# Side-chain swaps in a minibinder against a sigma-70 family factor

The target is a sigma-70 family RNA polymerase sigma factor from Streptomycetaceae, or possibly one domain of it.

Target sequence: MSPPEQQSSVERFEDLYRAHARKVLASAATVSLEFAGDATQHAFEEAWKRMSRPGGPPVDNWAGWLRRTAIRRVVEECRQAERGSPLEGVDPPATGLLSEDWAVIRQSFKGTLQQIAALPDRQRQALGLCFLAGFTTQETAEIMEVTVSTVRNLVSQARRSLHQTDGEGRP

Starting binder: MKLIDLLKKVEGDSEKIAKAAQKIVDILLENPNYPKEEVLEVIEYLKKKEKEAEEEGNPEAVDDFFMLRELIKMILKAMP

Computed backbone of the complex, before any changes:
Amino acid sequence: MSPPEQQSSVERFEDLYRAHARKVLASAATVSLEFAGDATQHAFEEAWKRMSRPGGPPVDNWAGWLRRTAIRRVVEECRQAERGSPLEGVDPPATGLLSEDWAVIRQSFKGTLQQIAALPDRQRQALGLCFLAGFTTQETAEIMEVTVSTVRNLVSQARRSLHQTDGEGRP
Amino acid sequence: MKLIDLLKKVEGDSEKIAKAAQKIVDILLENPNYPKEEVLEVIEYLKKKEKEAEEEGNPEAVDDFFMLRELIKMILKAMP
Repeated sequence: MSPPEQQSSVERFEDLYRAHARKVLASAATVSLEFAGDATQHAFEEAWKRMSRPGGPPVDNWAGWLRRTAIRRVVEECRQAERGSPLEGVDPPATGLLSEDWAVIRQSFKGTLQQIAALPDRQRQALGLCFLAGFTTQETAEIMEVTVSTVRNLVSQARRSLHQTDGEGRP
Repeated sequence: MKLIDLLKKVEGDSEKIAKAAQKIVDILLENPNYPKEEVLEVIEYLKKKEKEAEEEGNPEAVDDFFMLRELIKMILKAMP
């Protein structure tokens, strides 16, 4: 009997991409449609580096790891854009996706993300980090470079914006 | 073990309940064919906890339970 199949790093990466790319993109797009593609590419580049090099602890939950990596990157890109940095960067190298494929992916998840997409940028950033990526309030504050109190205020503001008044919530 | 059991294990501690609900979000994002009845149970439980947190004067828990409930509802709507 042959030993158990040992996938090459390329095969393992392709499996990882196929399994997670759509969900990671959707999560990142909750924060920013503009930066979600770049942030998703960044997360998979980091995953490739991690998979290609021996050493370091293994990743127990790639889905969570990828979401955290992508959402952190989206927030970093949003902060750079707020300082007036140029937004006309080079598109990431195509990894088998054409610009039409990205449009279809964004369209497929738009309806699910629409309520969050209507929020102000900082509210979306706080929600993405806290509830999609699962960072603590303190970690979220560090990533956003704001106070914990500001993160709590942003979450409270988002709640009020998303609240549906149906008469049940009144005393 | 049902999803609701993850929440009931930590009943009485709003921060732990919110953390368990976040794990449920992770599970649902990775498992698009999860039974919808279990997801609905979670939504109703979090709605109850939101009401309890409001009555106790715990606005951070109200915010967290509302946001997690709404996120889970959005995921449910996207399920096949």

All structures and binding changes here come from computer prediction, with nothing measured.

## Trial 1: M67L

M67L scores far below the starting design, which stays the parent. The binder's M67, on its fourth helix, rests against target L127, F131, R159 and L162. Leucine yields no reliable binding pose, perhaps because its shorter, branched chain cannot follow that surface as flexible methionine does.

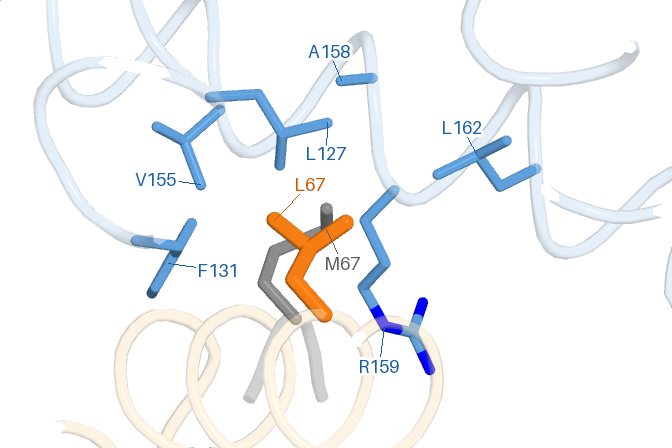
M67L beside target L127, F131, R159 and L162, with the old side chain gray, the new one orange and target residues blue. These views use one predicted model apiece and draw its polar contacts as dashes; the discussion ignores those that don't recur across predictions.

## Trial 2: V62E

V62E is predicted to be harmful and is dropped. Valine, also on helix 4, leans against target R159. Glutamate might seem a natural partner for arginine, but the variant cannot be placed confidently on the target, so the cause is unclear.

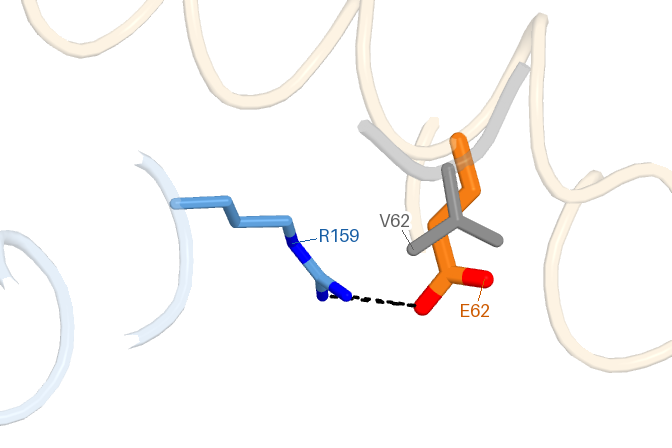
V62E with target R159.

## Trial 3: E60D

E60D scores far above the parent and takes its place. Glutamate on helix 4 already touches target R152 and hydrogen-bonds to it through the binder's backbone. Aspartate keeps these contacts and adds a salt bridge. Being one carbon shorter, it probably holds its charge at a better distance from the arginine.

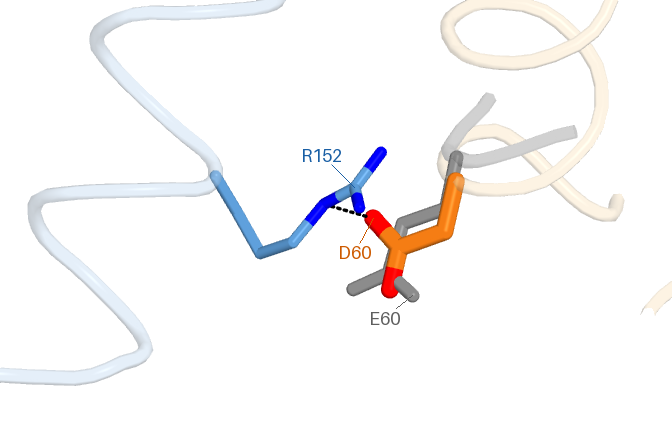
E60D with target R152.

## Trial 4: F66Y

F66Y is predicted to be very harmful, so phenylalanine stays. This helix 4 ring lies against target R159 and L162. Tyrosine keeps that packing, reaches target H163 and hydrogen-bonds to its backbone. The added contacts don't explain the loss, though shielding a hydroxyl from water may cost more than the bond repays.

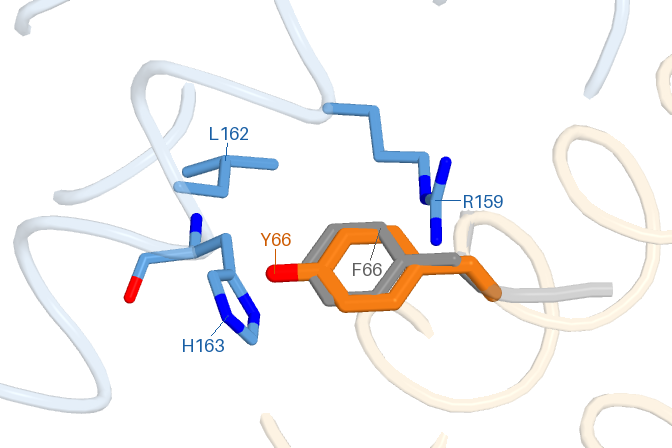
F66Y among target R159, L162 and H163.

## Trial 5: L29F

L29F scores below the parent and is set aside. Leucine, on the binder's second helix, nestles against target R67. Phenylalanine touches target L132 as well, but its rigid ring may fit the space less comfortably.

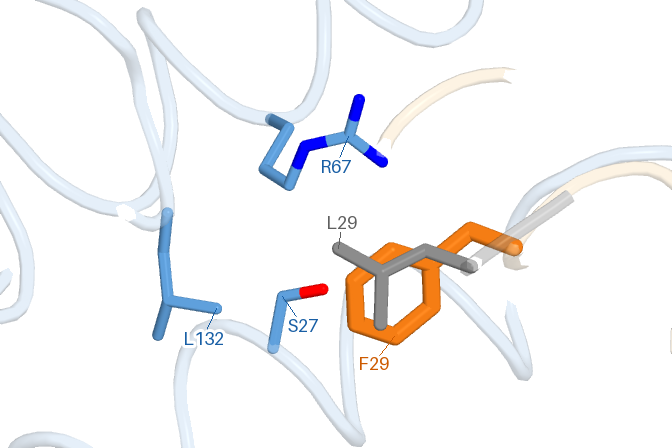
L29F near target S27, R67 and L132.

## Trial 6: D64L

The prediction for D64L is strongly harmful, and the parent stands. Aspartate on helix 4 contacts target F131 and forms a salt bridge with target R152. Leucine could suit the aromatic ring but cannot pair with arginine, which may be why no dependable pose emerges.

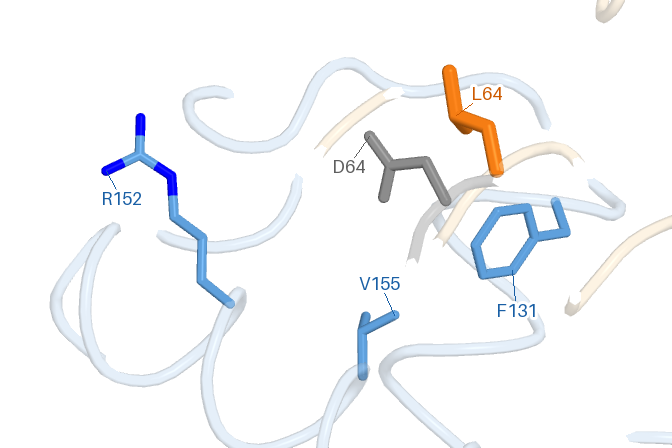
D64L beside target F131, R152 and V155.

## Trial 7: M67L

Retried with D60 in place, M67L again scores far below the parent and is discarded. Methionine now touches target A158 along with L127, F131, R159 and L162, while leucine still leaves the pose uncertain. The new salt bridge apparently cannot make up for replacing this methionine.

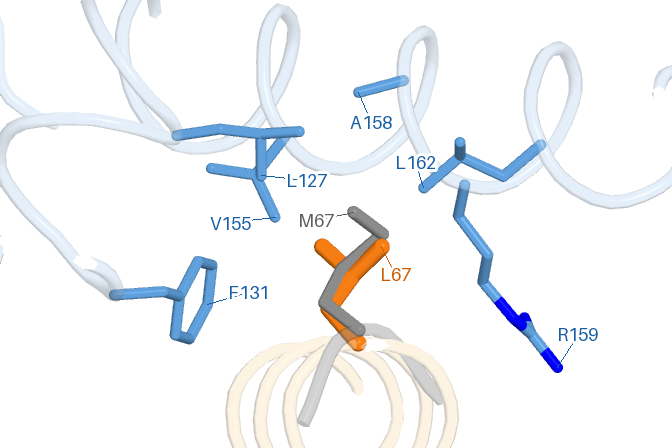
M67L among target L127, F131, A158, R159 and L162.

## Trial 8: M74V

M74V is predicted to do substantial harm and is not kept. From further along helix 4, methionine reaches target I116 and L162. Valine meets target F109 and T112 instead. Its short reach and weaker preference for helices could both contribute.

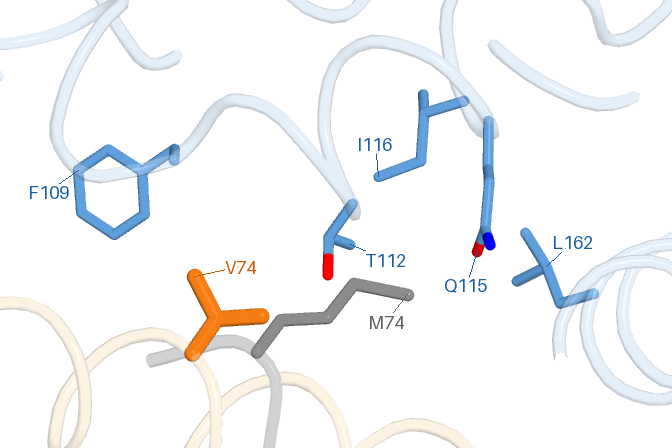
M74V near target F109, T112, I116 and L162.

## Trial 9: E30Y

With E30Y the design scores far below the parent, which is retained. This helix 2 glutamate forms salt bridges with target K23 and R67, hydrogen-bonds to H20 and touches A63, while its backbone also bonds to K23. Tyrosine only lies against H20, K23 and A63, and binder Q22 loses its packing with target F131. A neutral ring seems a poor substitute for an acid amid these positive charges.

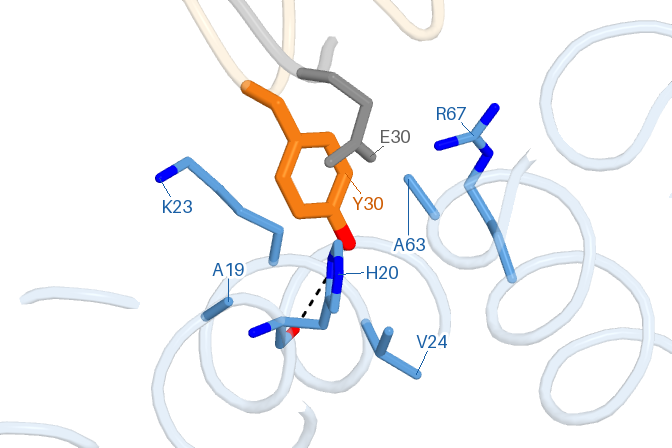
E30Y beside target H20, K23, A63 and R67.

## Trial 10: D60Q

D60Q is predicted to be highly harmful, so aspartate remains. Glutamine is as long as the original glutamate and has no charge for the salt bridge to target R152. No convincing pose results, and the position appears to need both short reach and negative charge.

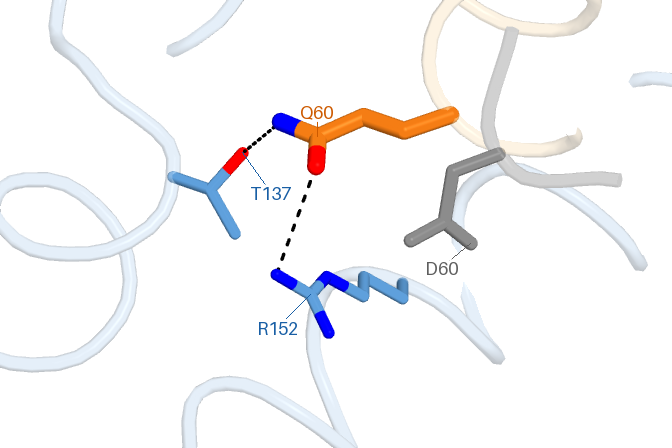
D60Q near target T137 and R152.

## Trial 11: L29R

L29R scores far below the parent and is abandoned. The swap puts a long, positive side chain where leucine touches target R67. Repulsion is plausible, although the variant's placement is too uncertain to confirm it.

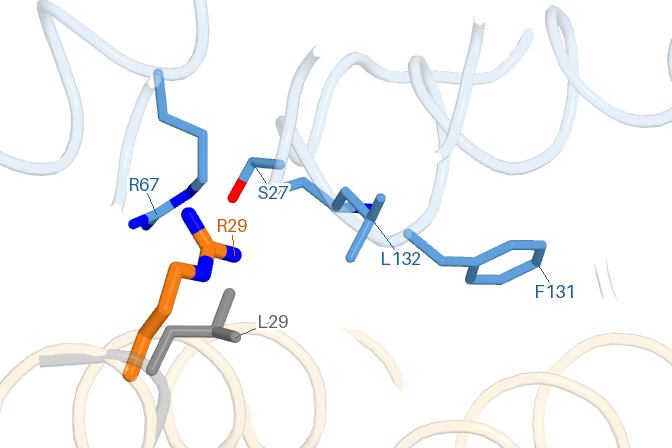
L29R laid onto the parent's pose, near target R67, F131 and L132.

## Trial 12: E30W

A large harmful effect is predicted for E30W, and glutamate stays. Tryptophan spreads over target H20, K23, V24 and A63 but gives up the hydrogen bonds and the salt bridges to K23 and R67. As with tyrosine, aromatic surface seems unable to replace charge pairing.

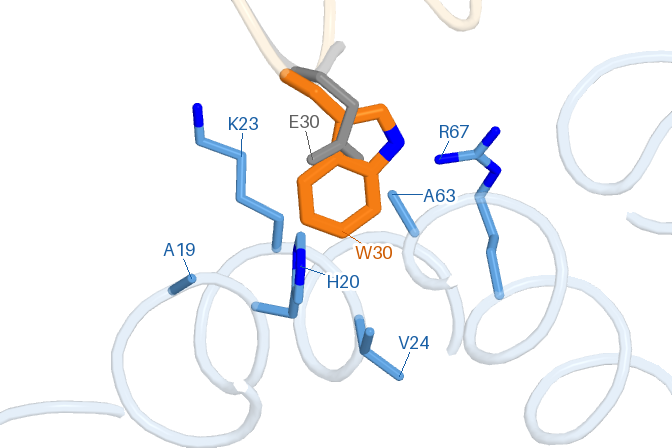
E30W among target H20, K23, V24, A63 and R67.

## Trial 13: E70L

E70L scores far below the parent and goes no further. This helix 4 glutamate has no consistent target contact, whereas leucine reaches target L162. That hydrophobic pairing looks reasonable, so the contacts leave the drop unexplained.

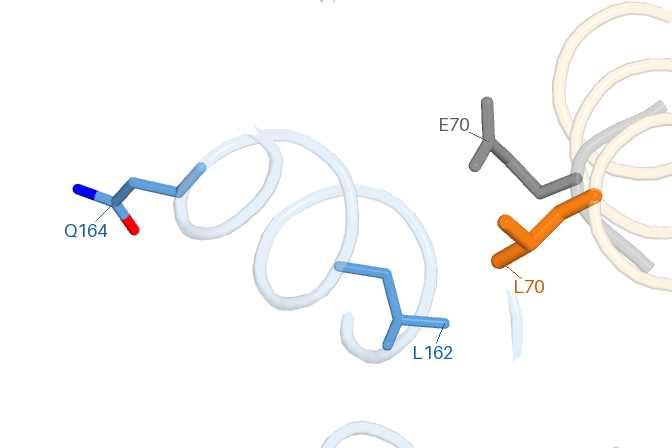
E70L near target L162 and Q164.

## Trial 14: I75L

I75L is predicted to be helpful and joins D60 in the new parent. Neither side chain makes lasting contact with the target, so the benefit is presumably indirect. Leucine favors helices more than isoleucine does and may steady helix 4 next to binder M74.

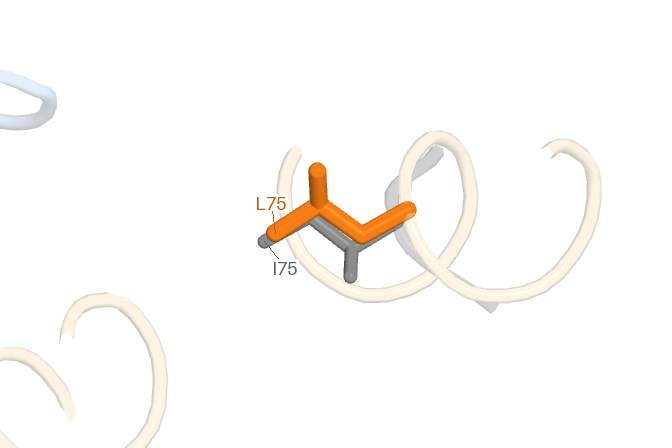
I75L, with no target residue close enough to be drawn.

## Trial 15: D64S

D64S scores far below the new parent and is rejected. Serine loses aspartate's salt bridge to target R152 and only grazes F131. Binder D60 also loses its backbone hydrogen bond to R152, and binder E70 comes close to the similarly charged target D166. With both leucine and serine faring badly, the charge at 64 looks important.

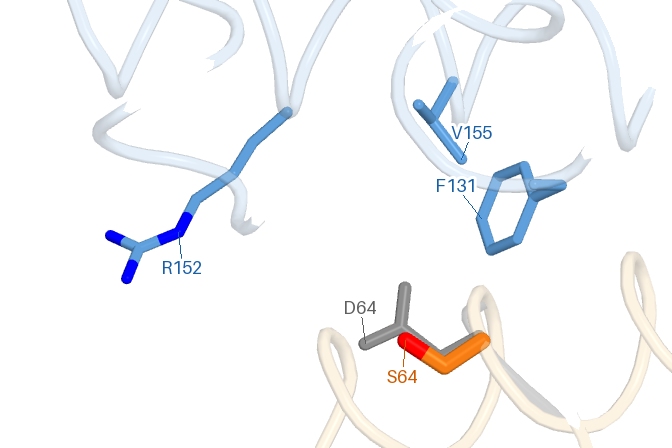
D64S beside target F131, R152 and V155.

## Trial 16: Q22N

Q22N is predicted to be harmless, but brings no gain and is not carried forward. Glutamine on helix 2 hydrogen-bonds to the backbone of target F131 and rests against F131 and G134. The shorter asparagine keeps only the hydrogen bond, suggesting that the packing is dispensable.

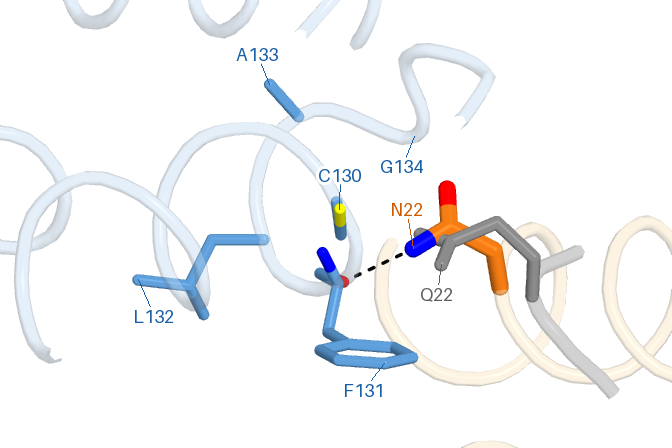
Q22N near target F131, L132 and G134.

## Trial 17: F66Y

On the L75 background, F66Y scores below the parent, less severely than before, and is again dropped. Both rings now contact target R159, L162 and H163, with tyrosine adding its bond to the H163 backbone. Binder E70 also approaches target D166, a possible repulsion, though that would not explain trial 4.

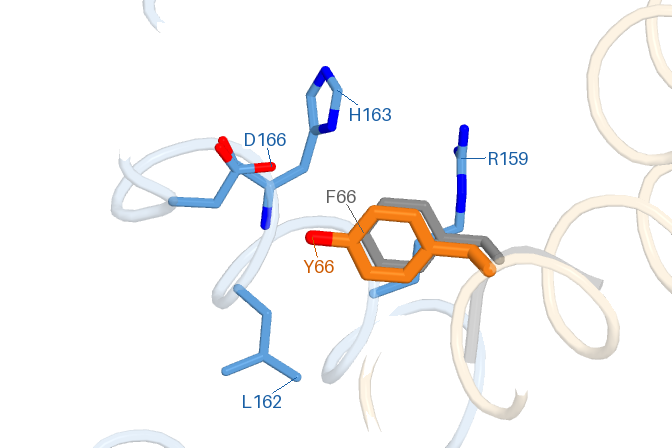
F66Y among target R159, L162, H163 and D166.

## Trial 18: L29V

L29V is predicted to be harmful, leaving the parent unchanged. Valine still touches target R67. Elsewhere, target D166 gains a salt bridge with binder K73 but also an unfavorable neighbor in binder E70. These mixed changes give no clear cause, though leucine's size and shape may simply fit better than the alternatives tried.

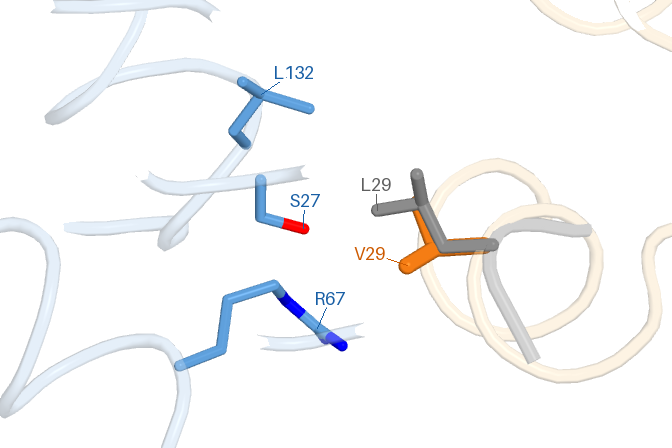
L29V near target S27, R67 and L132.

## The best design

The best design carries E60D and I75L. It scores far above the starting binder and has a confidently predicted interface.

Final binder: MKLIDLLKKVEGDSEKIAKAAQKIVDILLENPNYPKEEVLEVIEYLKKKEKEAEEEGNPDAVDDFFMLRELIKMLLKAMP

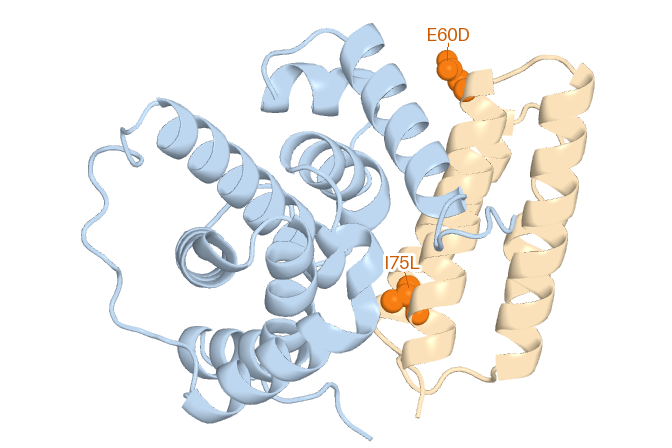
The final complex, with the target pale blue, the binder pale orange and the swapped side chains D60 and L75 as orange spheres.

## What this target wants from a binder

The predictions favor a hydrophobic face on helix 4, flanked by well-placed acids. Binder M67 and M74 appear to need long, flexible side chains, the first against target L127, F131, R159 and L162, the second near target I116. Position 66 prefers phenylalanine to tyrosine. Binder L68, L71 and A78 extend this face but are untested. Away from the target, position 75 favors leucine over isoleucine.

Target R152 is best served by aspartates at binder 60 and 64. On helix 2, E30 pairs with target K23 and R67, L29 supplies a medium-sized nonpolar side chain, and position 22 accepts glutamine or asparagine. Binder D26 and D63, also untested, form salt bridges with target R67 and R159 respectively.

The models argue against neutralizing the acids at 30, 60 and 64, shortening the methionines, putting a positive charge at 29, or introducing V62E or E70L. Extra contact alone is a poor guide, since F66Y, L29F and E70L all add some and still score below their parents.